Antibody Fv variants against Burkholderia CdiI

The target is CdiI from Burkholderia, an immunity protein of a contact-dependent growth inhibition system. Its binding site is a mostly helical surface bordered by loops.

Target sequence: MAGSIVISKEVRVPVSTSQFDYLVSRIGDQFHSSDMWIKDEVYLPMEEGGMSFISTESLNSSGLSIFLATVMRARAASQAEESFPLYENVWNQLVEKLRQDARLGVSGN

Starting Fv: VH: QVQLQQSGPRLVRPSQTLSLTCAISGDSISSSKASWSWIRQSPSRGLEWLGRTFVGGNGDNDYAVSVKSRITVNPDTSRNQFTLQLNSVTPEDTALYYCARGVILGPSYTFPYWGQGTLVTVSS VL: QSALTQPASVSGSPGQSITISCTGTSSDVELLDYVSWYQQHPDKAPKVLLYDVSKRPSGVSSRFSGSKSGNTASLTISGLQAEDQADYHCSSAFVYARVVFGGGTKLTVL

Predicted structure:
């Protein structure tokens, strides 16, 4: 069963089942307690809907900034793991697509 | 060059609404590169970011937790300006209020352009 | 109480170097990766000195430098001049996260 990390209506990171389980658990562990409302929002499709995706579509610029910081923290924490090379490309794809999102004010200037 | 010009009353009574306006010249409020913030300064709390509007970003006002229940920042794209509305003020809201243009420089959110400041006193 | 702590005041003599610290909490060490510094003279708005810890905008003297170690960011002013007497503020926000300011530091030039 494949999954995805939905960034916006038009942008997602397609992932295998093992990539999905790997990413959502590691990202989920890195939310600060003050950011749990963001985790609840992003994880809602998986945790309440039983879906094979999480979504940042509902986040504003602040929420998406915090999610990107959380993803970067999770990637950094995972770098020492023996399995990291198997997932390095999907980490990089996720970070790149988040950094390019219009909610963060980065456009091709 | 970008300039921010503030206007609004300098005295507000407790329980009333503080309203300030910031007019933008040399840039558009709708720029995808910039957000438009209110920041205040008092001797007891120093600089305090209150909130912003980001017209060029999707769905995007955001506010400091400390004032979130009382604050609104409204863009007016037709007049190229934005307003602060802070409800139910108390003397603790007495401060020098600035508007500011915020940009992402590297990953850091930074304010290179500020209005002239408006000292608002909340007193009966 | 801010998540960023600055000394209330520092002082130095003309020609010396001084350092102003901006210390975060141990639980959010990465907050210090995104520090900006502002100089504020009396009755004026803050002016950006540094962003992204150590980067200077065009027009800011190379006498102003920034660094970070652990959960402390530092602003260093070398070759101290009378016009450097001002308040100095640190701030941090990653991208469009909510902004945190330090409490500010008054620099006196003796």
């Amino acid at each position: 069963m494949a999954g995805s990390i939905v960034i916006s209506k038009e942008v997602r990171v397609p992932v295998s089942t093992s990539q999905f389980d790997y990413l959502v658990s590691r990202i989920g562990d890195q939310f600060h307690s003050s950011d749990m409302w963001i985790k609840d929002e992003v994880y809602l499709p998986m945790e309440e809907g039983g879906m094979s995706f999480i979504s940042t579509e509902s986040l504003n610029s602040s929420g998406l900034s915090i999610f990107l910081a959380t993803v970067m923290r999770a990637r950094a924490a995972s770098q020492a793991e023996e399995s990291f090379p198997l997932y390095e490309n999907v980490w990089n794809q996720l970070v790149e697509k988040l950094r390019q999102d219009a909610r963060l004010g980065v456009s091709g200037n | 060059q970008v300039q921010l010009q503030q206007s609004g009353p300098r005295l507000v009574r407790p329980s009333q609404t503080l309203s300030l306006t910031c007019a933008i010249s040399g840039d558009s409020i709708s720029s995808s590169k910039a957000s438009w913030s209110w920041i205040r300064q008092s001797p007891s709390r120093g600089l305090e970011w209150l909130g912003r509007t980001f017209v060029g970003g999707n769905g995007d006002n955001d506010y400091a937790v400390s004032v979130k229940s009382r604050i609104t920042v409204n863009p007016d794209t037709s007049r190229n300006q934005f307003t602060l509305q802070l409800n139910s003020v108390t003397p603790e809201d007495t401060a020098l209020y600035y508007c500011a243009r915020g940009v992402i420089l590297g990953p850091s959110y930074t304010f290179p352009y500020w209005g002239q400041g408006t000292l608002v006193t909340v007193s009966s | 109480q801010s998540a960023l702590t600055q000394p209330a005041s520092v002082s130095g003599s003309p020609g010396q170097s001084i350092t102003i610290s901006c210390t975060g909490t141990s639980s959010d060490v990465e907050l210090l990766d995104y520090v900006s510094w502002y100089q504020q003279h009396p009755d004026k708005a803050p002016k950006v000195l540094l962003y992204d810890v150590s980067k200077r905008p065009s027009g800011v003297s190379s006498r102003f430098s920034g660094s970070k170690s652990g959960n402390t960011a530092s602003l260093t002013i070398s070759g101290l001049q009378a016009e450097d007497q001002a308040d100095y503020h640190c701030s941090s926000a990653f991208v469009y996260a909510r902004v945190v300011f330090g409490g500010g530091t008054k620099l006196t030039v003796l």

Antibody residues carry the prefix VH or VL, and residues without a prefix belong to the target. Numbering runs sequentially along each chain and follows no antibody scheme. All structures and binding effects described here are predicted by a model, with none measured at the bench.

The site centres on the helical residues S61, S62, S65, L68, A69, M72 and L104. In the starting Fv, VL F94, VL V95 and VL Y96 of CDR-L3 lie across this surface, and VL E30 forms a salt bridge with R73. VH D60 and VH D62 hydrogen-bond to S61 and S62 respectively, while VH F54 rests against G105. Each mutant is built from and compared with the incumbent, the best design up to that point.

1. VL A97G has lower predicted affinity than the starting Fv, which remains the incumbent. This CDR-L3 alanine only grazes S62, S65 and I66, and the mutant cannot be placed reliably on the target. Glycine removes a methyl group and frees the backbone, so it may loosen the loop that holds the neighbouring contact residues.

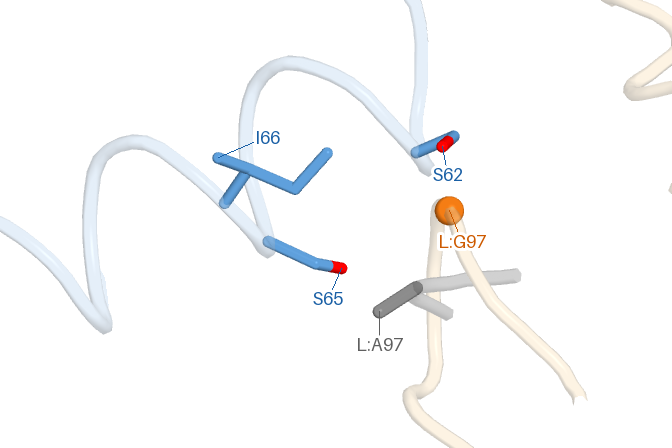
VL A97G laid onto the earlier design's pose, with the old side chain in gray, the new residue in orange and target S62, S65 and I66 in blue. Each close-up shows one of several predicted models, with close polar atoms joined by dashes; the description keeps to bonds found in a majority of the models.

2. VH F54Y lowers predicted affinity and is dropped. The CDR-H2 phenylalanine lies against G105, whereas the tyrosine mutant has no dependable binding geometry. The only addition is a hydroxyl, which may lack room or a hydrogen-bonding partner beside the target loop.

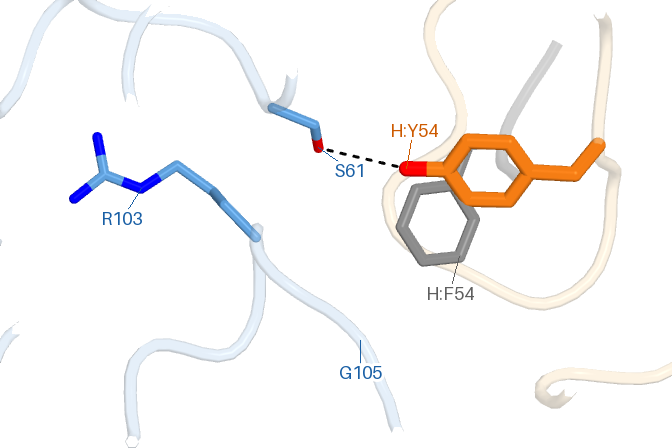
VH F54Y with target S61, R103 and G105.

3. With VH N61Y, predicted affinity is lower, and the incumbent stands. The CDR-H2 asparagine makes only faint contact with N60, and the mutant's placement is uncertain. The position lies between VH D60 and VH D62, so a bulky ring could disturb the segment that presents both aspartates to the target serines.

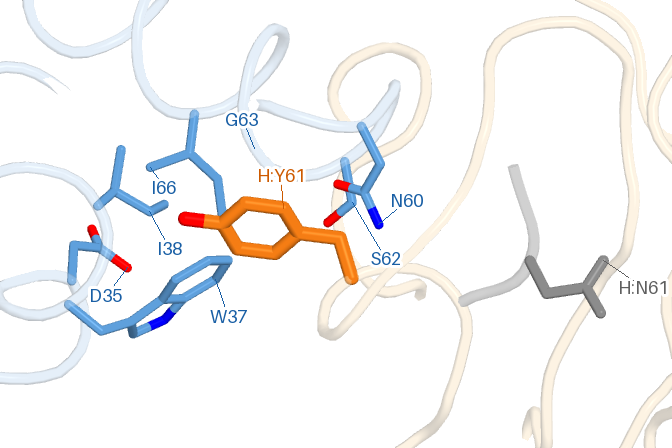
VH N61Y superimposed on the earlier design's pose, with target residues including D35, W37, N60 and S62.

4. VH R52W gives lower predicted affinity and is not kept. The arginine, also in CDR-H2, just reaches S62, and the model offers no trustworthy arrangement for tryptophan. Exchanging a flexible, charged side chain for a rigid indole may crowd the loop, though so light a contact says little about the cause.

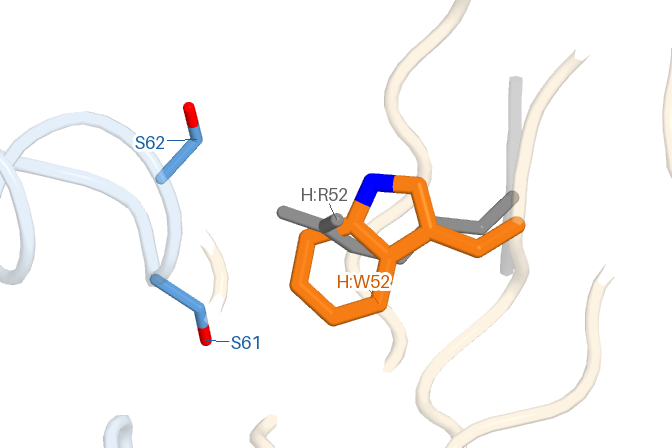
VH R52W beside target S61 and S62.

5. VL V95Y has much higher predicted affinity and becomes the incumbent. Valine at this CDR-L3 position contacts only L104. Tyrosine keeps that contact and extends to L68 and V106. The larger side chain probably bridges these hydrophobic residues, covering nonpolar surface that valine is too short to reach.

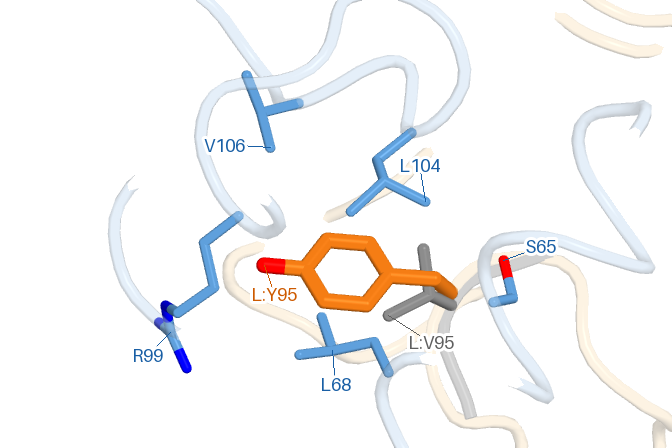
VL V95Y among target S65, L68, R99, L104 and V106.

6. For VL Y96D, predicted affinity is far lower, so tyrosine stays. In the incumbent, this CDR-L3 residue sits against S61 and L104 and makes backbone hydrogen bonds with S62 and S65. The aspartate mutant is not docked with any certainty. A short carboxylate is probably a poor substitute for a ring beside leucine, since it covers less surface and is costly to remove from water.

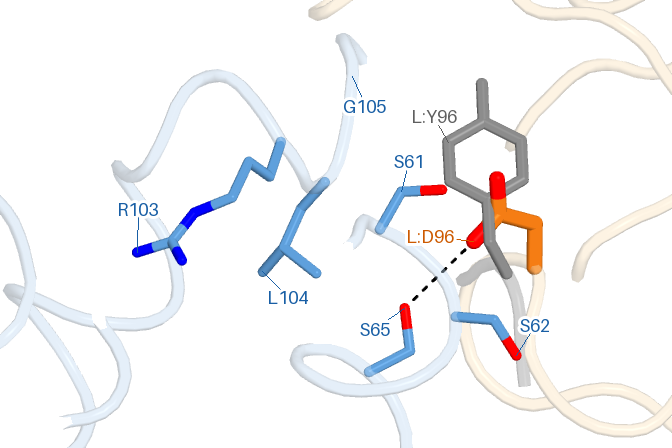
VL Y96D with target residues including S61, S62, S65 and L104.

7. VL Y96E also leaves predicted affinity far lower and is discarded. The model finds no reliable arrangement to replace the tyrosine's packing against S61 and L104. Glutamate reaches one methylene further than aspartate without rescuing the position, which suggests that the charge or the missing ring matters more than length.

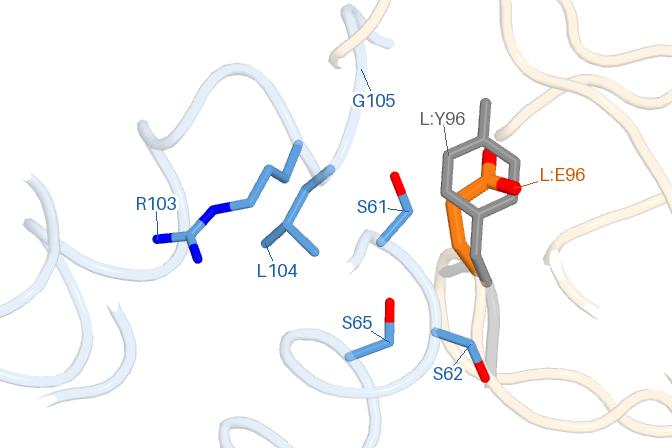
VL Y96E facing target S61, S62, S65 and R103 to G105.

8. VL F94M sharply lowers predicted affinity, and the incumbent is unchanged. Phenylalanine and methionine both contact L68, A69 and M72 from CDR-L3, so the contact partners do not explain the loss. One possibility is that a flat, rigid ring covers this helical face more closely than a flexible thioether chain.

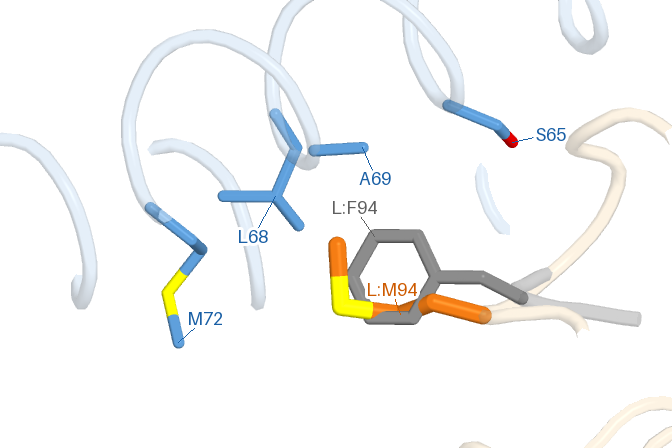
VL F94M against target S65, L68, A69 and M72.

9. With VH P107E, predicted affinity is higher, and the replacement joins VL V95Y in the incumbent. The CDR-H3 proline has no persistent contact with the target, whereas glutamate forms a salt bridge with R99. This new charge pair is the likely source of the gain, although removing proline may also let the loop adjust.

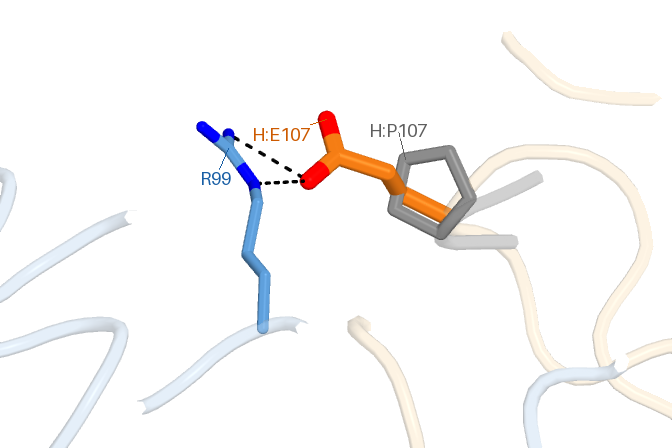
VH P107E and target R99.

10. VH Y109L raises predicted affinity and is carried forward, making the incumbent VL V95Y + VH P107E + VH Y109L. Neither tyrosine nor leucine at this CDR-H3 position touches the target consistently, so the contacts leave the gain unexplained. An indirect effect on loop shape or on packing within the Fv is possible.

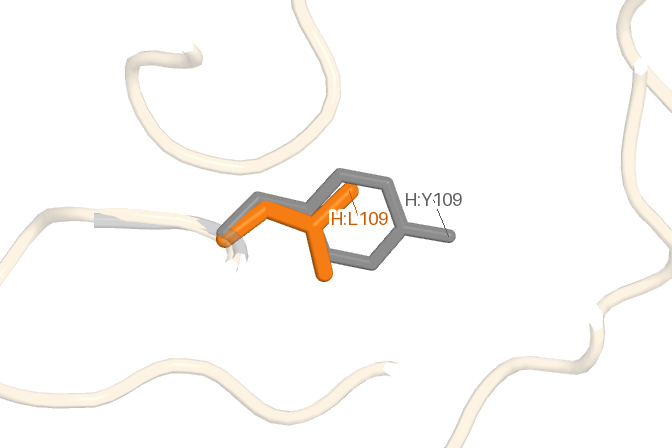
VH Y109L, with no target residue near enough to be drawn.

11. VH F54L leaves predicted affinity about the same, and the incumbent keeps phenylalanine. Packing against G105 gives way to a glancing contact with S61. The ring's contact therefore seems to contribute little. Taken with the tyrosine mutant, made on an earlier incumbent, this suggests that the position accepts a smaller nonpolar side chain more readily than a longer one with a polar tip.

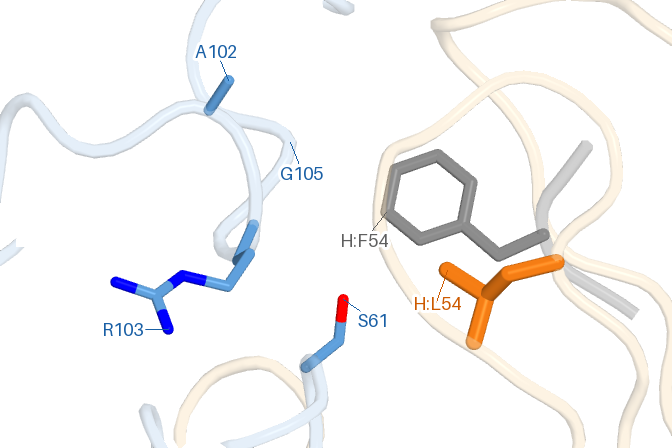
VH F54L with target S61, A102, R103 and G105.

12. VL F94D has much lower predicted affinity and is set aside. Phenylalanine covers L68, A69 and M72, while the aspartate mutant yields no credible model of the complex. These nonpolar side chains offer a carboxylate nothing to pair with, so the replacement probably both sacrifices packing and brings charge to an unsuitable surface.

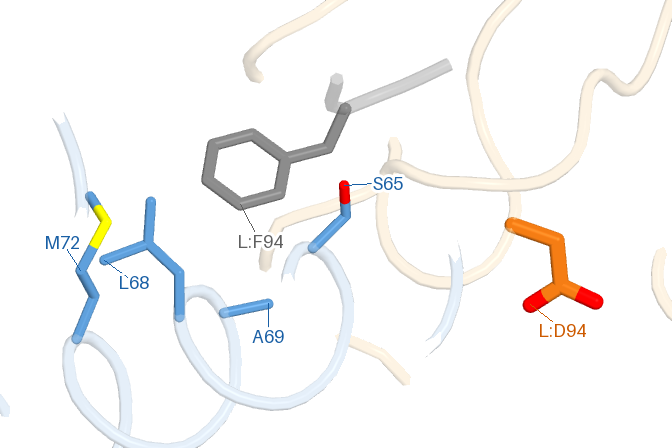
VL F94D overlaid on the earlier design's pose, with target S65, L68, A69 and M72.

13. For VH S32E, predicted affinity is essentially unchanged, and serine is retained. Both residues merely brush G105 from CDR-H1. The glutamate finds no charged partner, unlike VH E107, and probably stays in solvent at the rim of the interface.

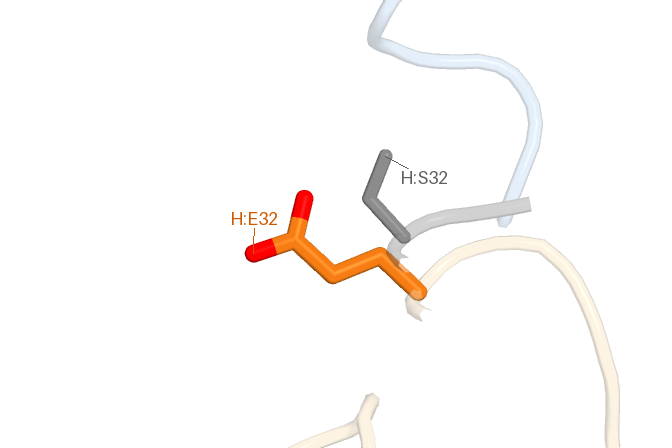
VH S32E, with no target residue within drawing range.

14. VL A97Y lowers predicted affinity and is not adopted. Alanine in the current incumbent sits against S65, whereas tyrosine contacts I66. Elsewhere, VH K33 gains contact with V106, but the backbone hydrogen bond between VL Y96 and S62 disappears. The ring may push CDR-L3 out of its close fit against the helix.

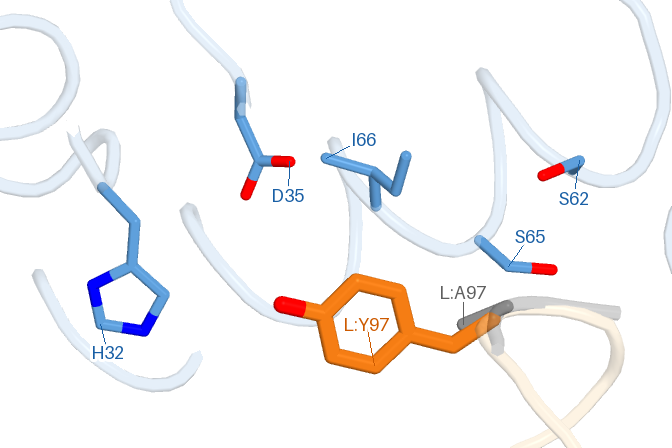
VL A97Y among target H32, D35, S62, S65 and I66.

15. With VL A97K, predicted affinity is again lower, so alanine remains. Lysine keeps the contact with S65 and adds I66, and VH D60 gains a hydrogen bond to N60. These additions do not account for a loss, though partly burying the lysine's charge could. Since glycine, tyrosine and lysine all fall short, the position appears to suit a small side chain without glycine's flexibility.

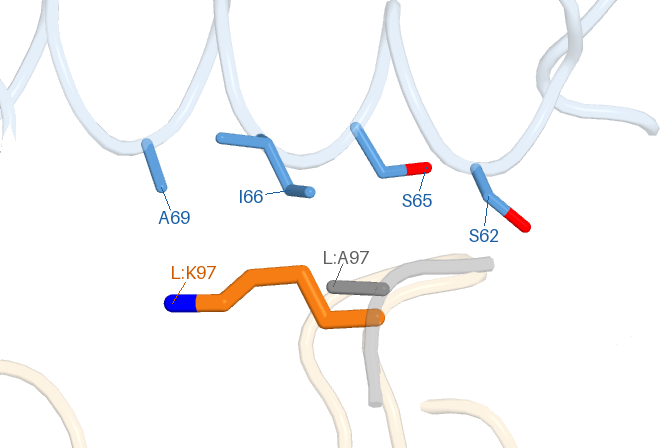
VL A97K beside target S62, S65, I66 and A69.

16. VH S32I makes no appreciable difference to predicted affinity, and the incumbent holds. Where serine skims G105, isoleucine packs against V106. VH K33 also meets V106, VH I104 forms a backbone-to-backbone hydrogen bond with G108, and VH L105 contacts G108. These target residues lie near the C-terminus, where the cost of ordering a possibly mobile tail may cancel the benefit of touching it.

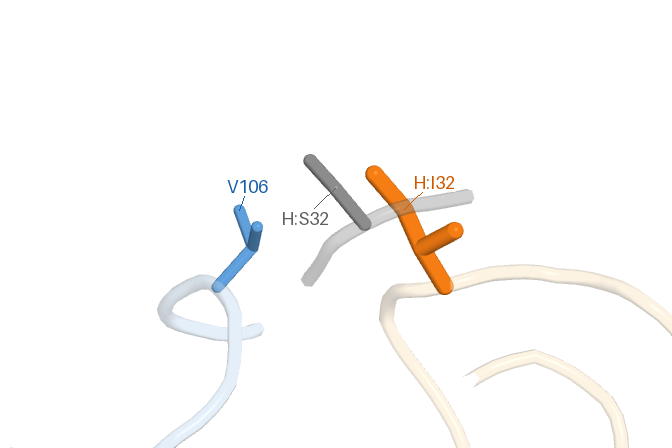
VH S32I and target V106.

17. VL F94Y has lower predicted affinity and is not retained. Tyrosine preserves the contacts with L68 and A69 but loses M72, perhaps because the ring shifts to accommodate its hydroxyl. The drop is smaller than with methionine or aspartate, consistent with a patch that prefers an aromatic ring, especially a wholly nonpolar one.

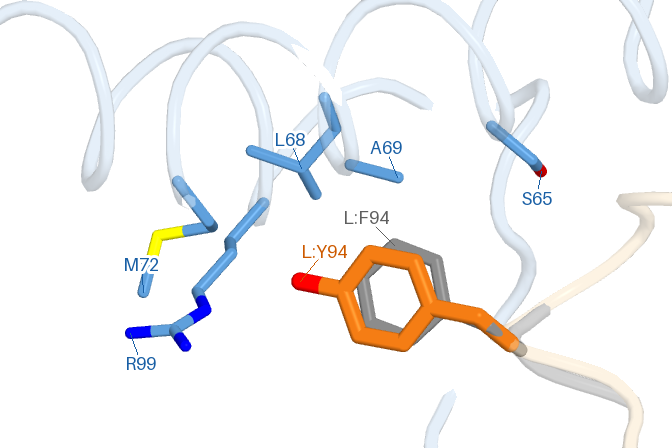
VL F94Y with target S65, L68, A69, M72 and R99.

The best design overall is VL V95Y + VH P107E + VH Y109L. Its predicted affinity is much higher than that of the starting Fv, and its interface is modelled with confidence.

Final Fv: VH: QVQLQQSGPRLVRPSQTLSLTCAISGDSISSSKASWSWIRQSPSRGLEWLGRTFVGGNGDNDYAVSVKSRITVNPDTSRNQFTLQLNSVTPEDTALYYCARGVILGESLTFPYWGQGTLVTVSS VL: QSALTQPASVSGSPGQSITISCTGTSSDVELLDYVSWYQQHPDKAPKVLLYDVSKRPSGVSSRFSGSKSGNTASLTISGLQAEDQADYHCSSAFYYARVVFGGGTKLTVL

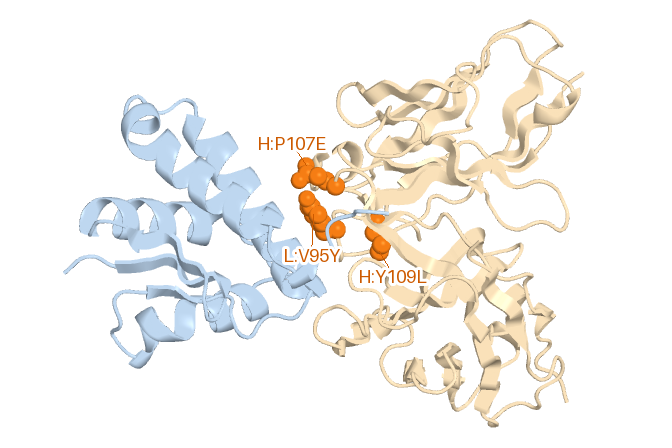
The whole final complex, with the target in pale blue, the Fv in pale orange and the side chains that differ from the start as orange spheres.

Against CdiI, the predictions favor an interface carried by three consecutive aromatic residues in CDR-L3. VL F94 covers L68, A69 and M72, VL Y95 spans L68 and L104, and VL Y96 lies against S61 and L104 while making backbone hydrogen bonds with S62 and S65. Beside them, the small VL A97 fits against S65.

Around this core, the models favor polar and charged side chains with specific partners. VH E107 pairs with R99, VL E30 with R73, and VL R98 with D35 and S34, while VH D60 and VH D62 hydrogen-bond to the S61 backbone and to S62. Of these, only VH E107 has its contribution isolated by a mutant. Leucine is preferred to tyrosine at VH 109 despite having no steady target contact, VH 54 accepts phenylalanine or leucine, and VH 32 tolerates serine, glutamate or isoleucine.

The predictions argue against acidic residues at VL 94 or VL 96, methionine or tyrosine at VL 94, and glycine or large side chains at VL 97. They also disfavor tryptophan at VH 52 and tyrosine at VH 54 or VH 61. Extra contacts confined to the target's C-terminal tail bring no predicted benefit, so the priority is aromatic coverage of the hydrophobic helical surface, with matched charges at its edge.